# Nanobody variants against a transposase

The target is a transposase, or possibly one domain of it, and the binder is a nanobody (VHH).

Target sequence: MEEKYLYQLAEFVLPGDVLHYFSIVNIESNSSLLRIYLDEKMEKELSDDLHFESKGFMAAVEVTDFPIRDHKVILVLRRRRWVDIRTGKSFSLPLQIDITASGVRYSKEFGAFLKETYGDIPSDLPYT

Starting nanobody sequence: EVQLVESGGGLVQAGGSLRLSCAASGSISSIIVSRWYRQAPGKQRELVASIESDGETKYVDSVKGRFTISRDNAENTLYLQMNSLKPEDTAVYYCWDLYEDGEYVNYWGQGTQVTVSS

The two are predicted to dock like this:
């Protein structure tokens, strides 16, 4: 089985175009939970410049997505941190896609489903 | 928010010249760097030229001496003067701006086609 077919399957399972901008770097699971760790890809536009240095990642953000079978799904996203060496300013570029529903910790697709199904997006879900 | 619109592309014979323009509109903030990129069919997008806010320029080796990047800050317009054009320069040309307005934000233009015939 070629790795590219596994990647294609992951694109159907994950929200929107998330794999265009993030790479899966780890997956943790137990009997009821899947945590999918996603790191922002290296932006070529910044990495090809002498004035910008990649300095690791920002604090992770957790996003709840559709369950997969009997598992809750948490996406653990890390934005890449850049430094402008001329000014010392640390920054991340805005994402070109909206991964989360506005103002909440659900994926855009899952948030839309919850709103249509329940008339509102729950602010708190029971977690372990 | 900023919109970038390229113009000036077209069909030109080898050895000819074109001048590309990229006009920025909207809520213009402090420019950090402006660049031209190009993408030929079946190839990855590549850097062509870059100009810093202080006017310092950089070029990829294949265009040095033939292309000149410049920016008119009063008109918020980026230019690429392309001389001695070769068929290998055929590509879609994109402008890219990086701005600072409390935070760093980048924008892409839609692209303009340059075709160099022999």
């Amino acid at each position: 089985m070629e790795e590219k077919y596994l990647y294609q399957l992951a694109e159907f399972v994950l929200p929107g175009d998330v794999l265009h901008y993030f790479s899966i770097v780890n997956i943790e699971s137990n009997s009821s939970l899947l945590r999918i760790y996603l790191d922002e890809k290296m932006e070529k536009e910044l990495s090809d410049d002498l004035h910008f240095e990649s300095k690791g990642f920002m604090a992770a953000v957790e996003v709840t997505d559709f369950p997969i079978r009997d598992h809750k799904v948490i996406l653990v996203l890390r934005r890449r941190r850049w430094v402008d060496i001329r000014t010392g300013k640390s920054f991340s570029l805005p994402l070109q896609i909206d991964i989360t529903a506005s103002g909440v910790r659900y994926s855009k697709e899952f948030g839309a489903f919850l709103k249509e199904t329940y008339g509102d997006i729950p602010s708190d879900l029971p977690y372990t | 928010e900023v919109q970038l619109v390229e113009s000036g592309g077209g069909l030109v014979q080898a050895g000819g010249s074109l001048r590309l323009s990229c006009a920025a509109s909207g809520s213009i903030s402090s420019i950090i760097v402006s660049r031209w990129y190009r993408q030929a069919p079946g190839k990855q997008r590549e850097l062509v030229a870059s100009i810093e806010s202080d006017g310092e320029t950089k070029y990829v080796d294949s265009v040095k001496g033939r292309f000149t990047i410049s920016r008119d800050n009063a008109e918020n317009t980026l230019y690429l003067q392309m001389n001695s054009l070769k068929p290998e320069d055929t590509a879609v040309y994109y402008c890219w701006d990086l701005y600072e307005d409390g935070e760093y934000v980048n924008y892409w233009g839609q692209g303009t086609q340059v075709t160099v015939s022999s």

The site combines an acidic stretch of the target (E43, E45, D49), a largely hydrophobic surface (L46, F52, F91, L93, P94) and the polar residues H51, D84, R86 and K89. Both chains are numbered sequentially, without an antibody numbering scheme. All structures and effects on binding are a model's predictions, presumably reasonable estimates but not measurements.

Each variant is made from the working design, the best so far, and compared with it. Changes always refer to the nanobody.

## Variant 1

Compared with the starting design, R35Y, L98F and Y104M are predicted to reduce affinity. In CDR1, R35 forms a salt bridge with target D49, which tyrosine cannot do. In CDR3, L98 rests against target F52, while Y104 hydrogen-bonds to target D84 and lies against K89 and F91. The variant has no reliable pose, so the loss cannot be traced to one position.

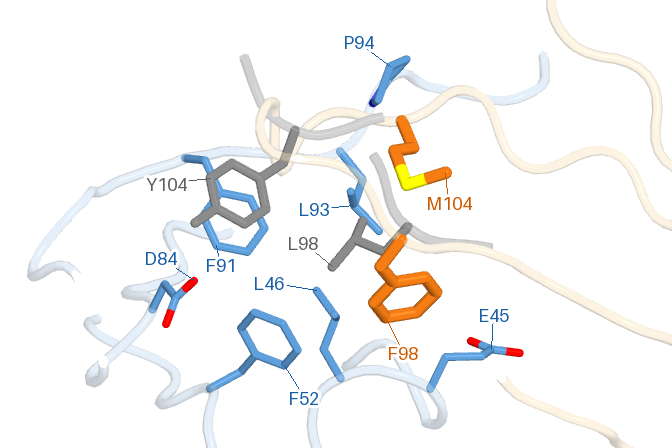
Y104M and L98F overlaid on the earlier pose near target F52, D84 and F91, with old side chains gray, new ones orange and target residues blue. In every panel, a dashed line is a polar contact in that particular model; the discussion ignores those that don't recur across predictions.

## Variant 2

Introducing L98R, G102T and Y104F, all in CDR3, gives a predicted decline in binding. Arginine puts a charge where leucine meets target F52, and phenylalanine lacks the hydroxyl for target D84. G102 has no stable contact, though threonine may restrict the loop. Any of these could contribute, as the model cannot place the variant with confidence.

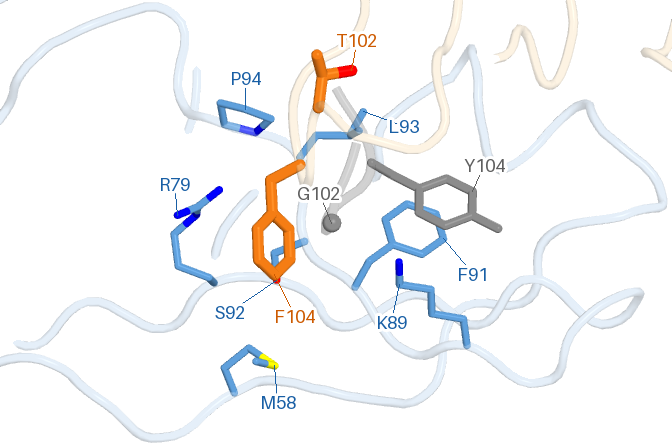
Y104F and G102T overlaid on the earlier pose near target K89, F91 and L93.

## Variant 3

The likely effect of R35K and Y104N is weaker binding. Lysine keeps the positive charge facing target D49, whereas asparagine gives up the ring that covers target K89 and F91. Y104N is the more drastic change chemically, but no dependable pose is available to separate the two.

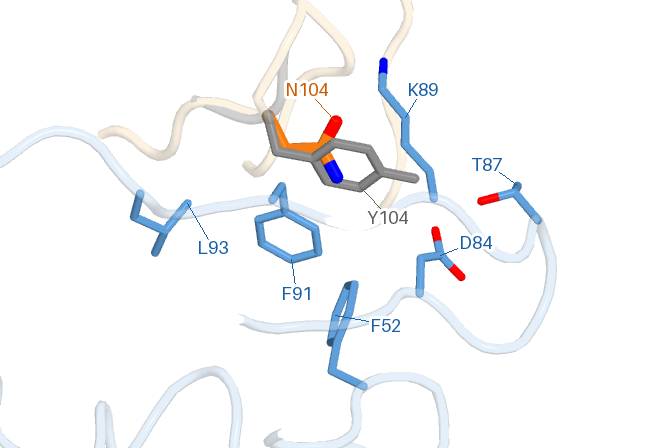
Y104N overlaid on the earlier pose near target D84, K89 and F91.

## Variant 4

For I32V, L98K and E103A, the predicted outcome is a loss of affinity. I32 in CDR1 only grazes target F52, D84 and R86, and E103 in CDR3 has no lasting contact. The new pose is uncertain, but as in variant 2, a charge at position 98 may be a poor match for target F52.

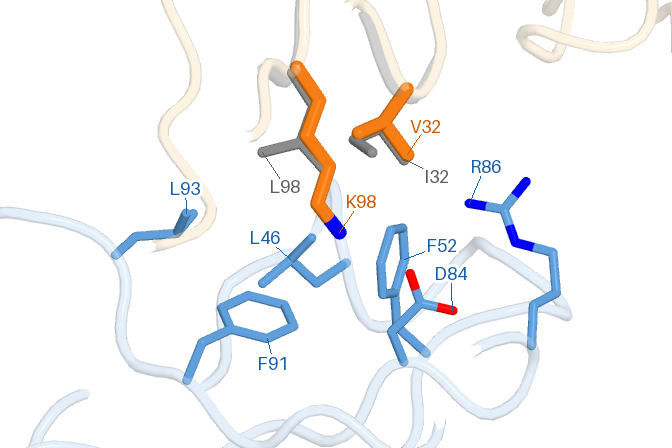
L98K and I32V overlaid on the earlier pose near target L46, F52 and R86.

## Variant 5

Relative to the working design, I32Y, E103M and Y104F are expected to lower affinity. Position 104 again loses its hydrogen-bond donor for target D84, and position 32 gains a bulky ring beside target F52 and R86. E103 has no steady contact to lose. The binding mode is unresolved, leaving the cause open.

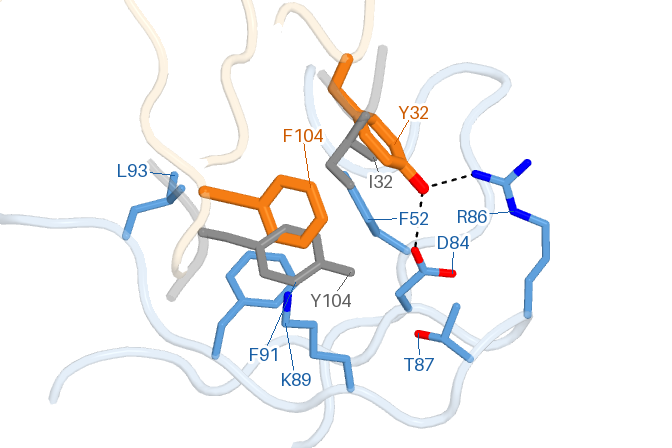
Y104F and I32Y near target F52, D84, R86 and F91.

## Variant 6

With I31N and I32Y in CDR1, modelled binding declines, and no convincing pose emerges. I31 makes no consistent target contact. Both variants carrying I32Y fare worse, suggesting limited room beside target F52, although an effect of I31N on the loop cannot be excluded.

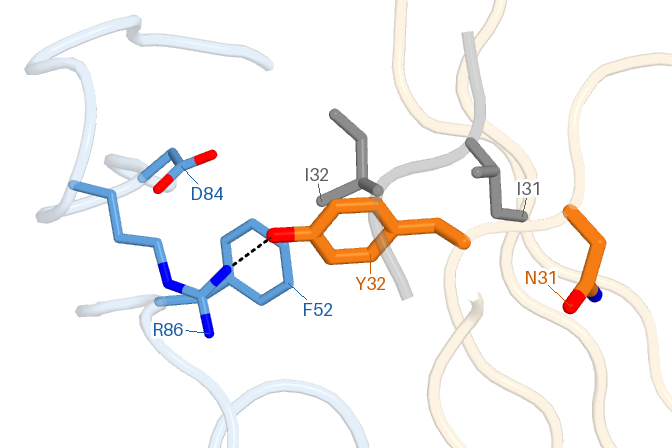
I32Y and I31N near target F52, D84 and R86.

## Variant 7

E52D, E56D and N106R are likely to make binding stronger. In CDR3, R106 keeps the contact with target L93 and adds a salt bridge to E43. In CDR2, the shorter D52 retains the salt bridge to target R86, rests against H51 instead of hydrogen-bonding to it, and no longer sits close to the like-charged D49. Position 56 stays clear of the target. Nanobody R35, Y37 and L47 also gain contacts with target D48.

Better charge matching plausibly explains the gain, though no change is tested alone. All three are carried forward in the working design.

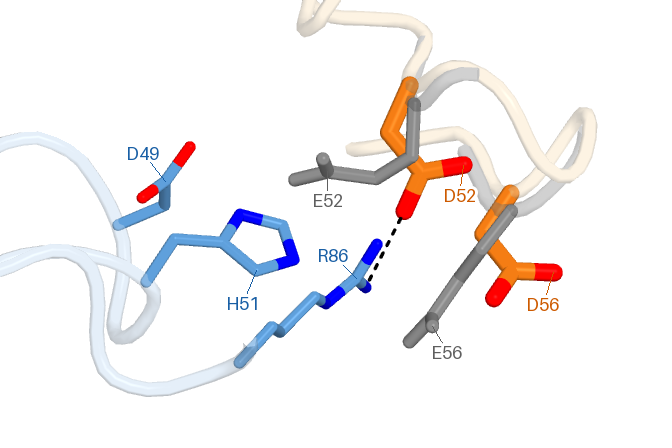
E52D and E56D near target D49, H51 and R86.

## Variant 8

The predicted outcome of D54L, E100N and V105I is a loss of affinity. Leucine at CDR2 position 54 gives up a salt bridge to target R86. In CDR3, N100 replaces a salt bridge to target K89 with a hydrogen bond, and I105 meets target P94 more loosely than valine does. Nanobody R35 also loses its salt bridge to target D48. The combined loss of charge pairs may be responsible.

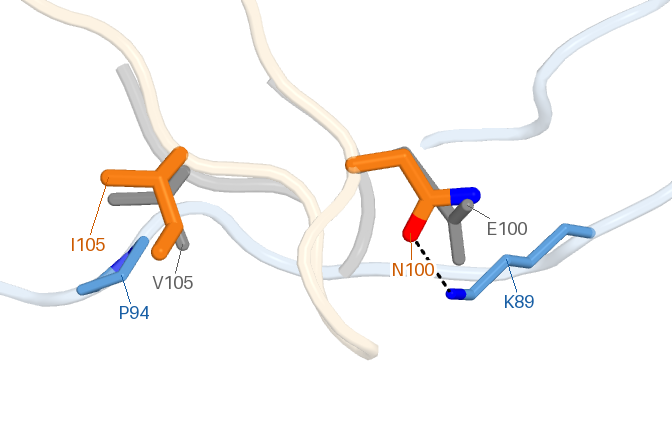
E100N and V105I near target K89 and P94.

## Variant 9

Against the working design, D54M and Y104R are predicted to reduce affinity sharply. Methionine cannot pair with target R86 as D54 does. Arginine could in principle pair with target D84, but it removes the aromatic ring and brings a positive charge near target K89. These remain inferences, since no trustworthy pose is found.

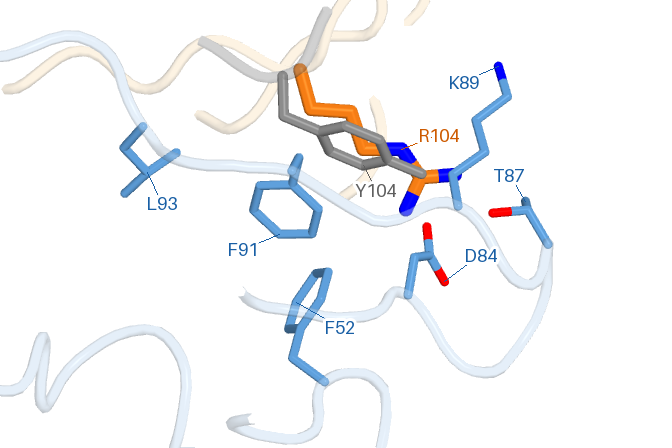
Y104R overlaid on the earlier pose near target D84, K89 and F91.

## Variant 10

Introducing D52G and R106L brings a large predicted decline in binding, and the pose becomes uncertain. Glycine removes the side chain that meets target H51 and R86. Leucine might still cover target L93 but cannot pair with E43. The result is consistent with one or both salt bridges being important.

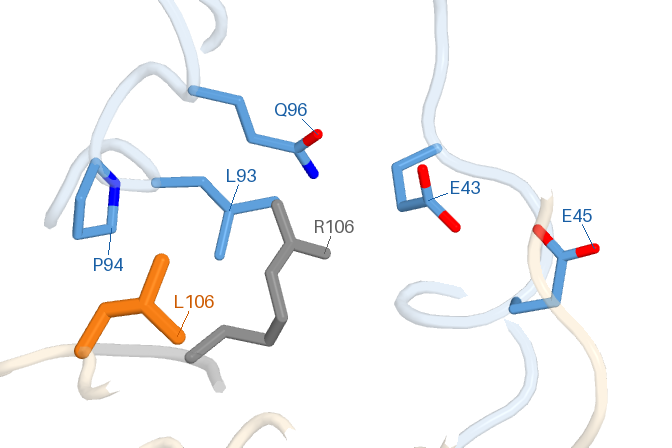
R106L near target E43, L93, P94 and Q96.

## Variant 11

The expected effect of L98I and E100T is stronger binding. I98 still lies against target F52, while T100 gives up the salt bridge to target K89, which is therefore dispensable here. Nanobody V33 now meets target H51, R35 exchanges its salt bridge with target D48 for packing and a backbone hydrogen bond, and W96 leaves target E45.

The contacts do not clearly explain the gain, though two β-branched residues may subtly reshape CDR3. Both changes join the working design.

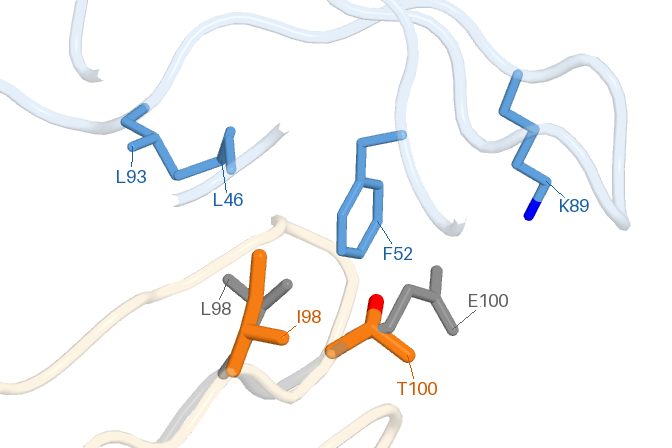
L98I and E100T near target L46, F52, K89 and L93.

## Variant 12

For R35Y, D52I and D54L, the prediction is a large loss of affinity. R35 pairs with target D49 and hydrogen-bonds to the backbone of E45 and D48, a network tyrosine is unlikely to reproduce. D52 and D54 now only brush target R86, but replacing both removes the negative charge beside it. The model offers no firm pose to distinguish these effects.

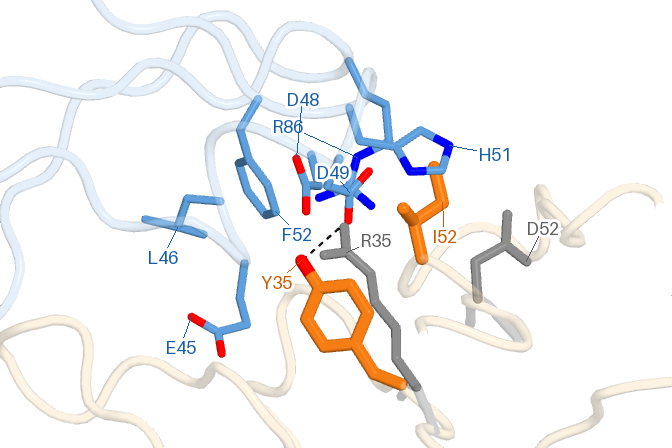
R35Y and D52I near target E45, D48, D49, H51 and R86.

## Variant 13

Compared with the working design, S50G, D52S and Y104K are predicted to lower affinity greatly. In CDR2, glycine removes the hydrogen bond from S50 to target D49, and serine removes an acid near target R86. Lysine replaces the ring lying against target F52, K89 and F91. With no reliable placement, their separate costs are unknown.

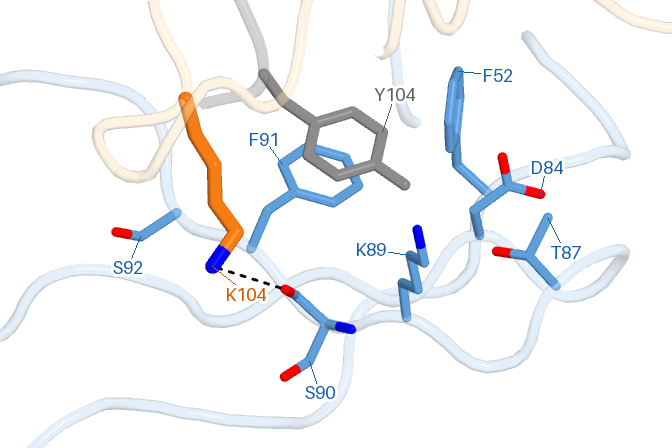
Y104K near target F52, D84, K89 and F91.

## Variant 14

R35I, W96Y and Y104N produce a steep decline in modelled binding, with no well-defined pose. Isoleucine can neither pair with target D49 nor donate side-chain hydrogen bonds to the nearby backbone. In CDR3, tyrosine offers less surface to target L46 than W96 does, and asparagine probably cannot span target D84 and F91 as Y104 does.

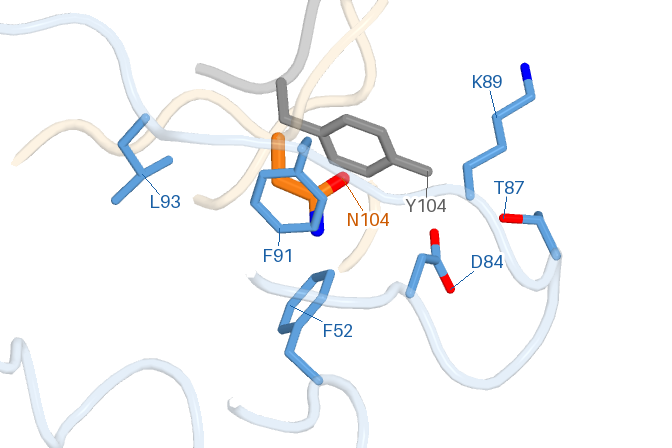
Y104N overlaid on the earlier pose near target F52, D84 and F91.

## Variant 15

R35K, S53F and D54N are likely to leave binding about as strong as before. K35 keeps the salt bridge to target D49 and the hydrogen bond to the E45 backbone, but loses contact with D48. In CDR2, F53 rests against target R86, and N54 has no steady contact. Nanobody D52 and W96 gain interactions, while Y37, S50 and K58 lose some, so the effects may cancel.

The changes are not kept. The tolerance of lysine here suggests that Y104N was the main problem in variant 3.

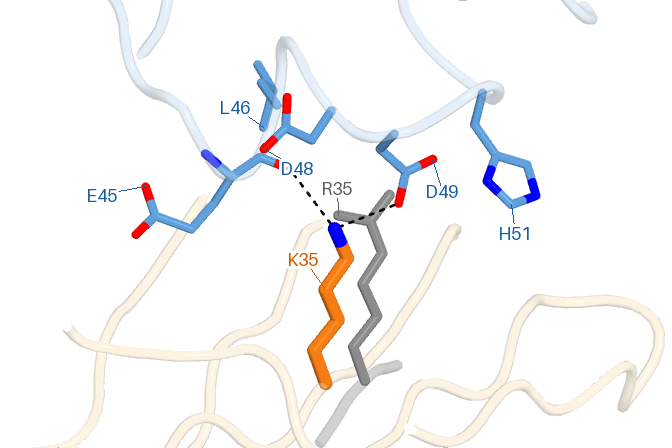
R35K near target E45, D48 and D49.

## Variant 16

For I32V, R35K and V105N, the predicted outcome is a gain of affinity. V32 stays against target F52 and adds a backbone hydrogen bond to R86. K35 again holds target D49 and the E45 backbone, and N105 only skims target P94. Nanobody V33 gains contact with target F52, D52 with H51 and W96 with E45, while S50 and K58 lose contact with target D49.

The smaller valine may let CDR1 settle closer, although the credit cannot be assigned to one change. All three enter the working design.

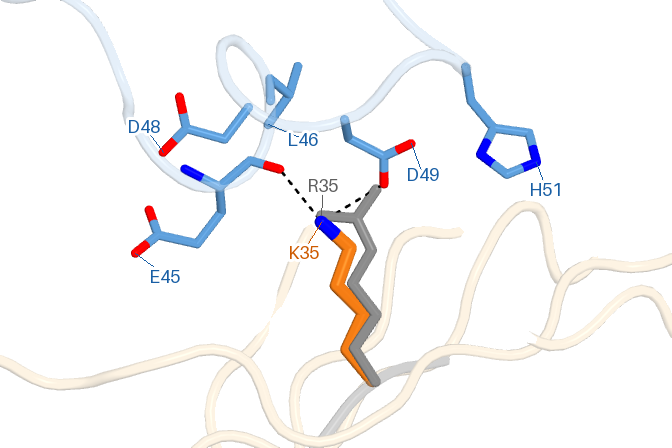
R35K near target E45, L46, D49 and H51.

## Variant 17

Relative to the working design, I98L, Y104H and N105G are predicted to reduce affinity markedly. Leucine has already been accommodated beside target F52, and N105 makes little contact, though glycine may loosen CDR3. Histidine is shorter than tyrosine and may fail to reach target D84 while covering F91. That makes Y104H the leading suspect, but the pose is too uncertain to confirm it.

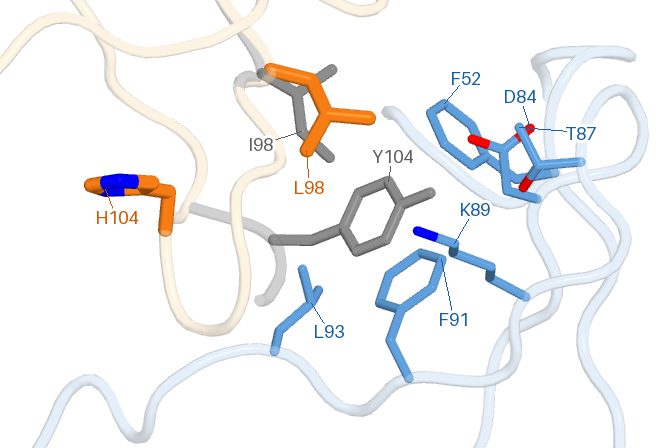
Y104H and I98L overlaid on the earlier pose near target F52, D84 and F91.

## Final design

The best design is variant 16, which carries I32V, R35K, E52D, E56D, L98I, E100T, V105N and N106R. It is predicted to bind far better than the starting nanobody, with moderate confidence in the interface.

Final sequence: EVQLVESGGGLVQAGGSLRLSCAASGSISSIVVSKWYRQAPGKQRELVASIDSDGDTKYVDSVKGRFTISRDNAENTLYLQMNSLKPEDTAVYYCWDIYTDGEYNRYWGQGTQVTVSS

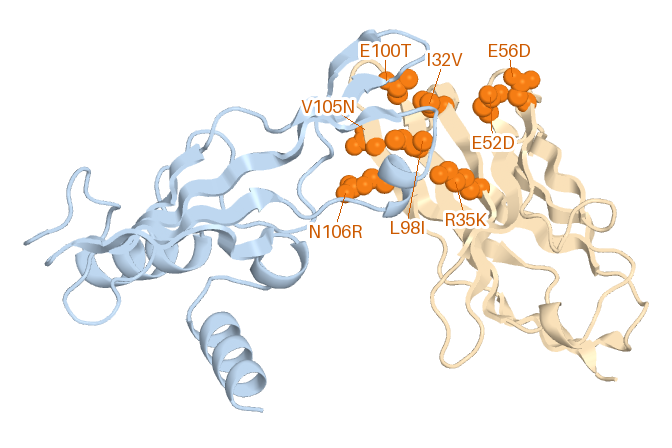
The final complex, with the target pale blue, the nanobody pale orange and side chains that differ from the start as orange spheres.

## What the predictions favor

The predictions favor a binder that matches the charges around the target's hydrophobic surface. Nanobody position 35 suits lysine or arginine, which pairs with target D49 and donates a hydrogen bond to the E45 backbone. Arginine at 106 pairs with target E43 and lies along L93 and Q96. In the final design, nanobody D52, S53 and D54 surround target R86, with D52 also holding H51. An acid at 54 appears less essential, and the salt bridge from position 100 to target K89 can be spared.

Target F52 is best matched by compact aliphatic side chains, here V32, V33 and I98. Nanobody Y37, W96 and W108 cover target E45, and W96 also reaches L46. Tyrosine at 104 supplies both a hydroxyl for target D84 and a ring for F91, and every variant that replaces it is predicted to bind worse.

The predictions argue against replacing Y104, removing the charge at 35, 52 or 106, placing a positive charge at 98, or putting a bulky ring at 32. Because every variant combines several changes, these preferences are inferred from patterns across variants.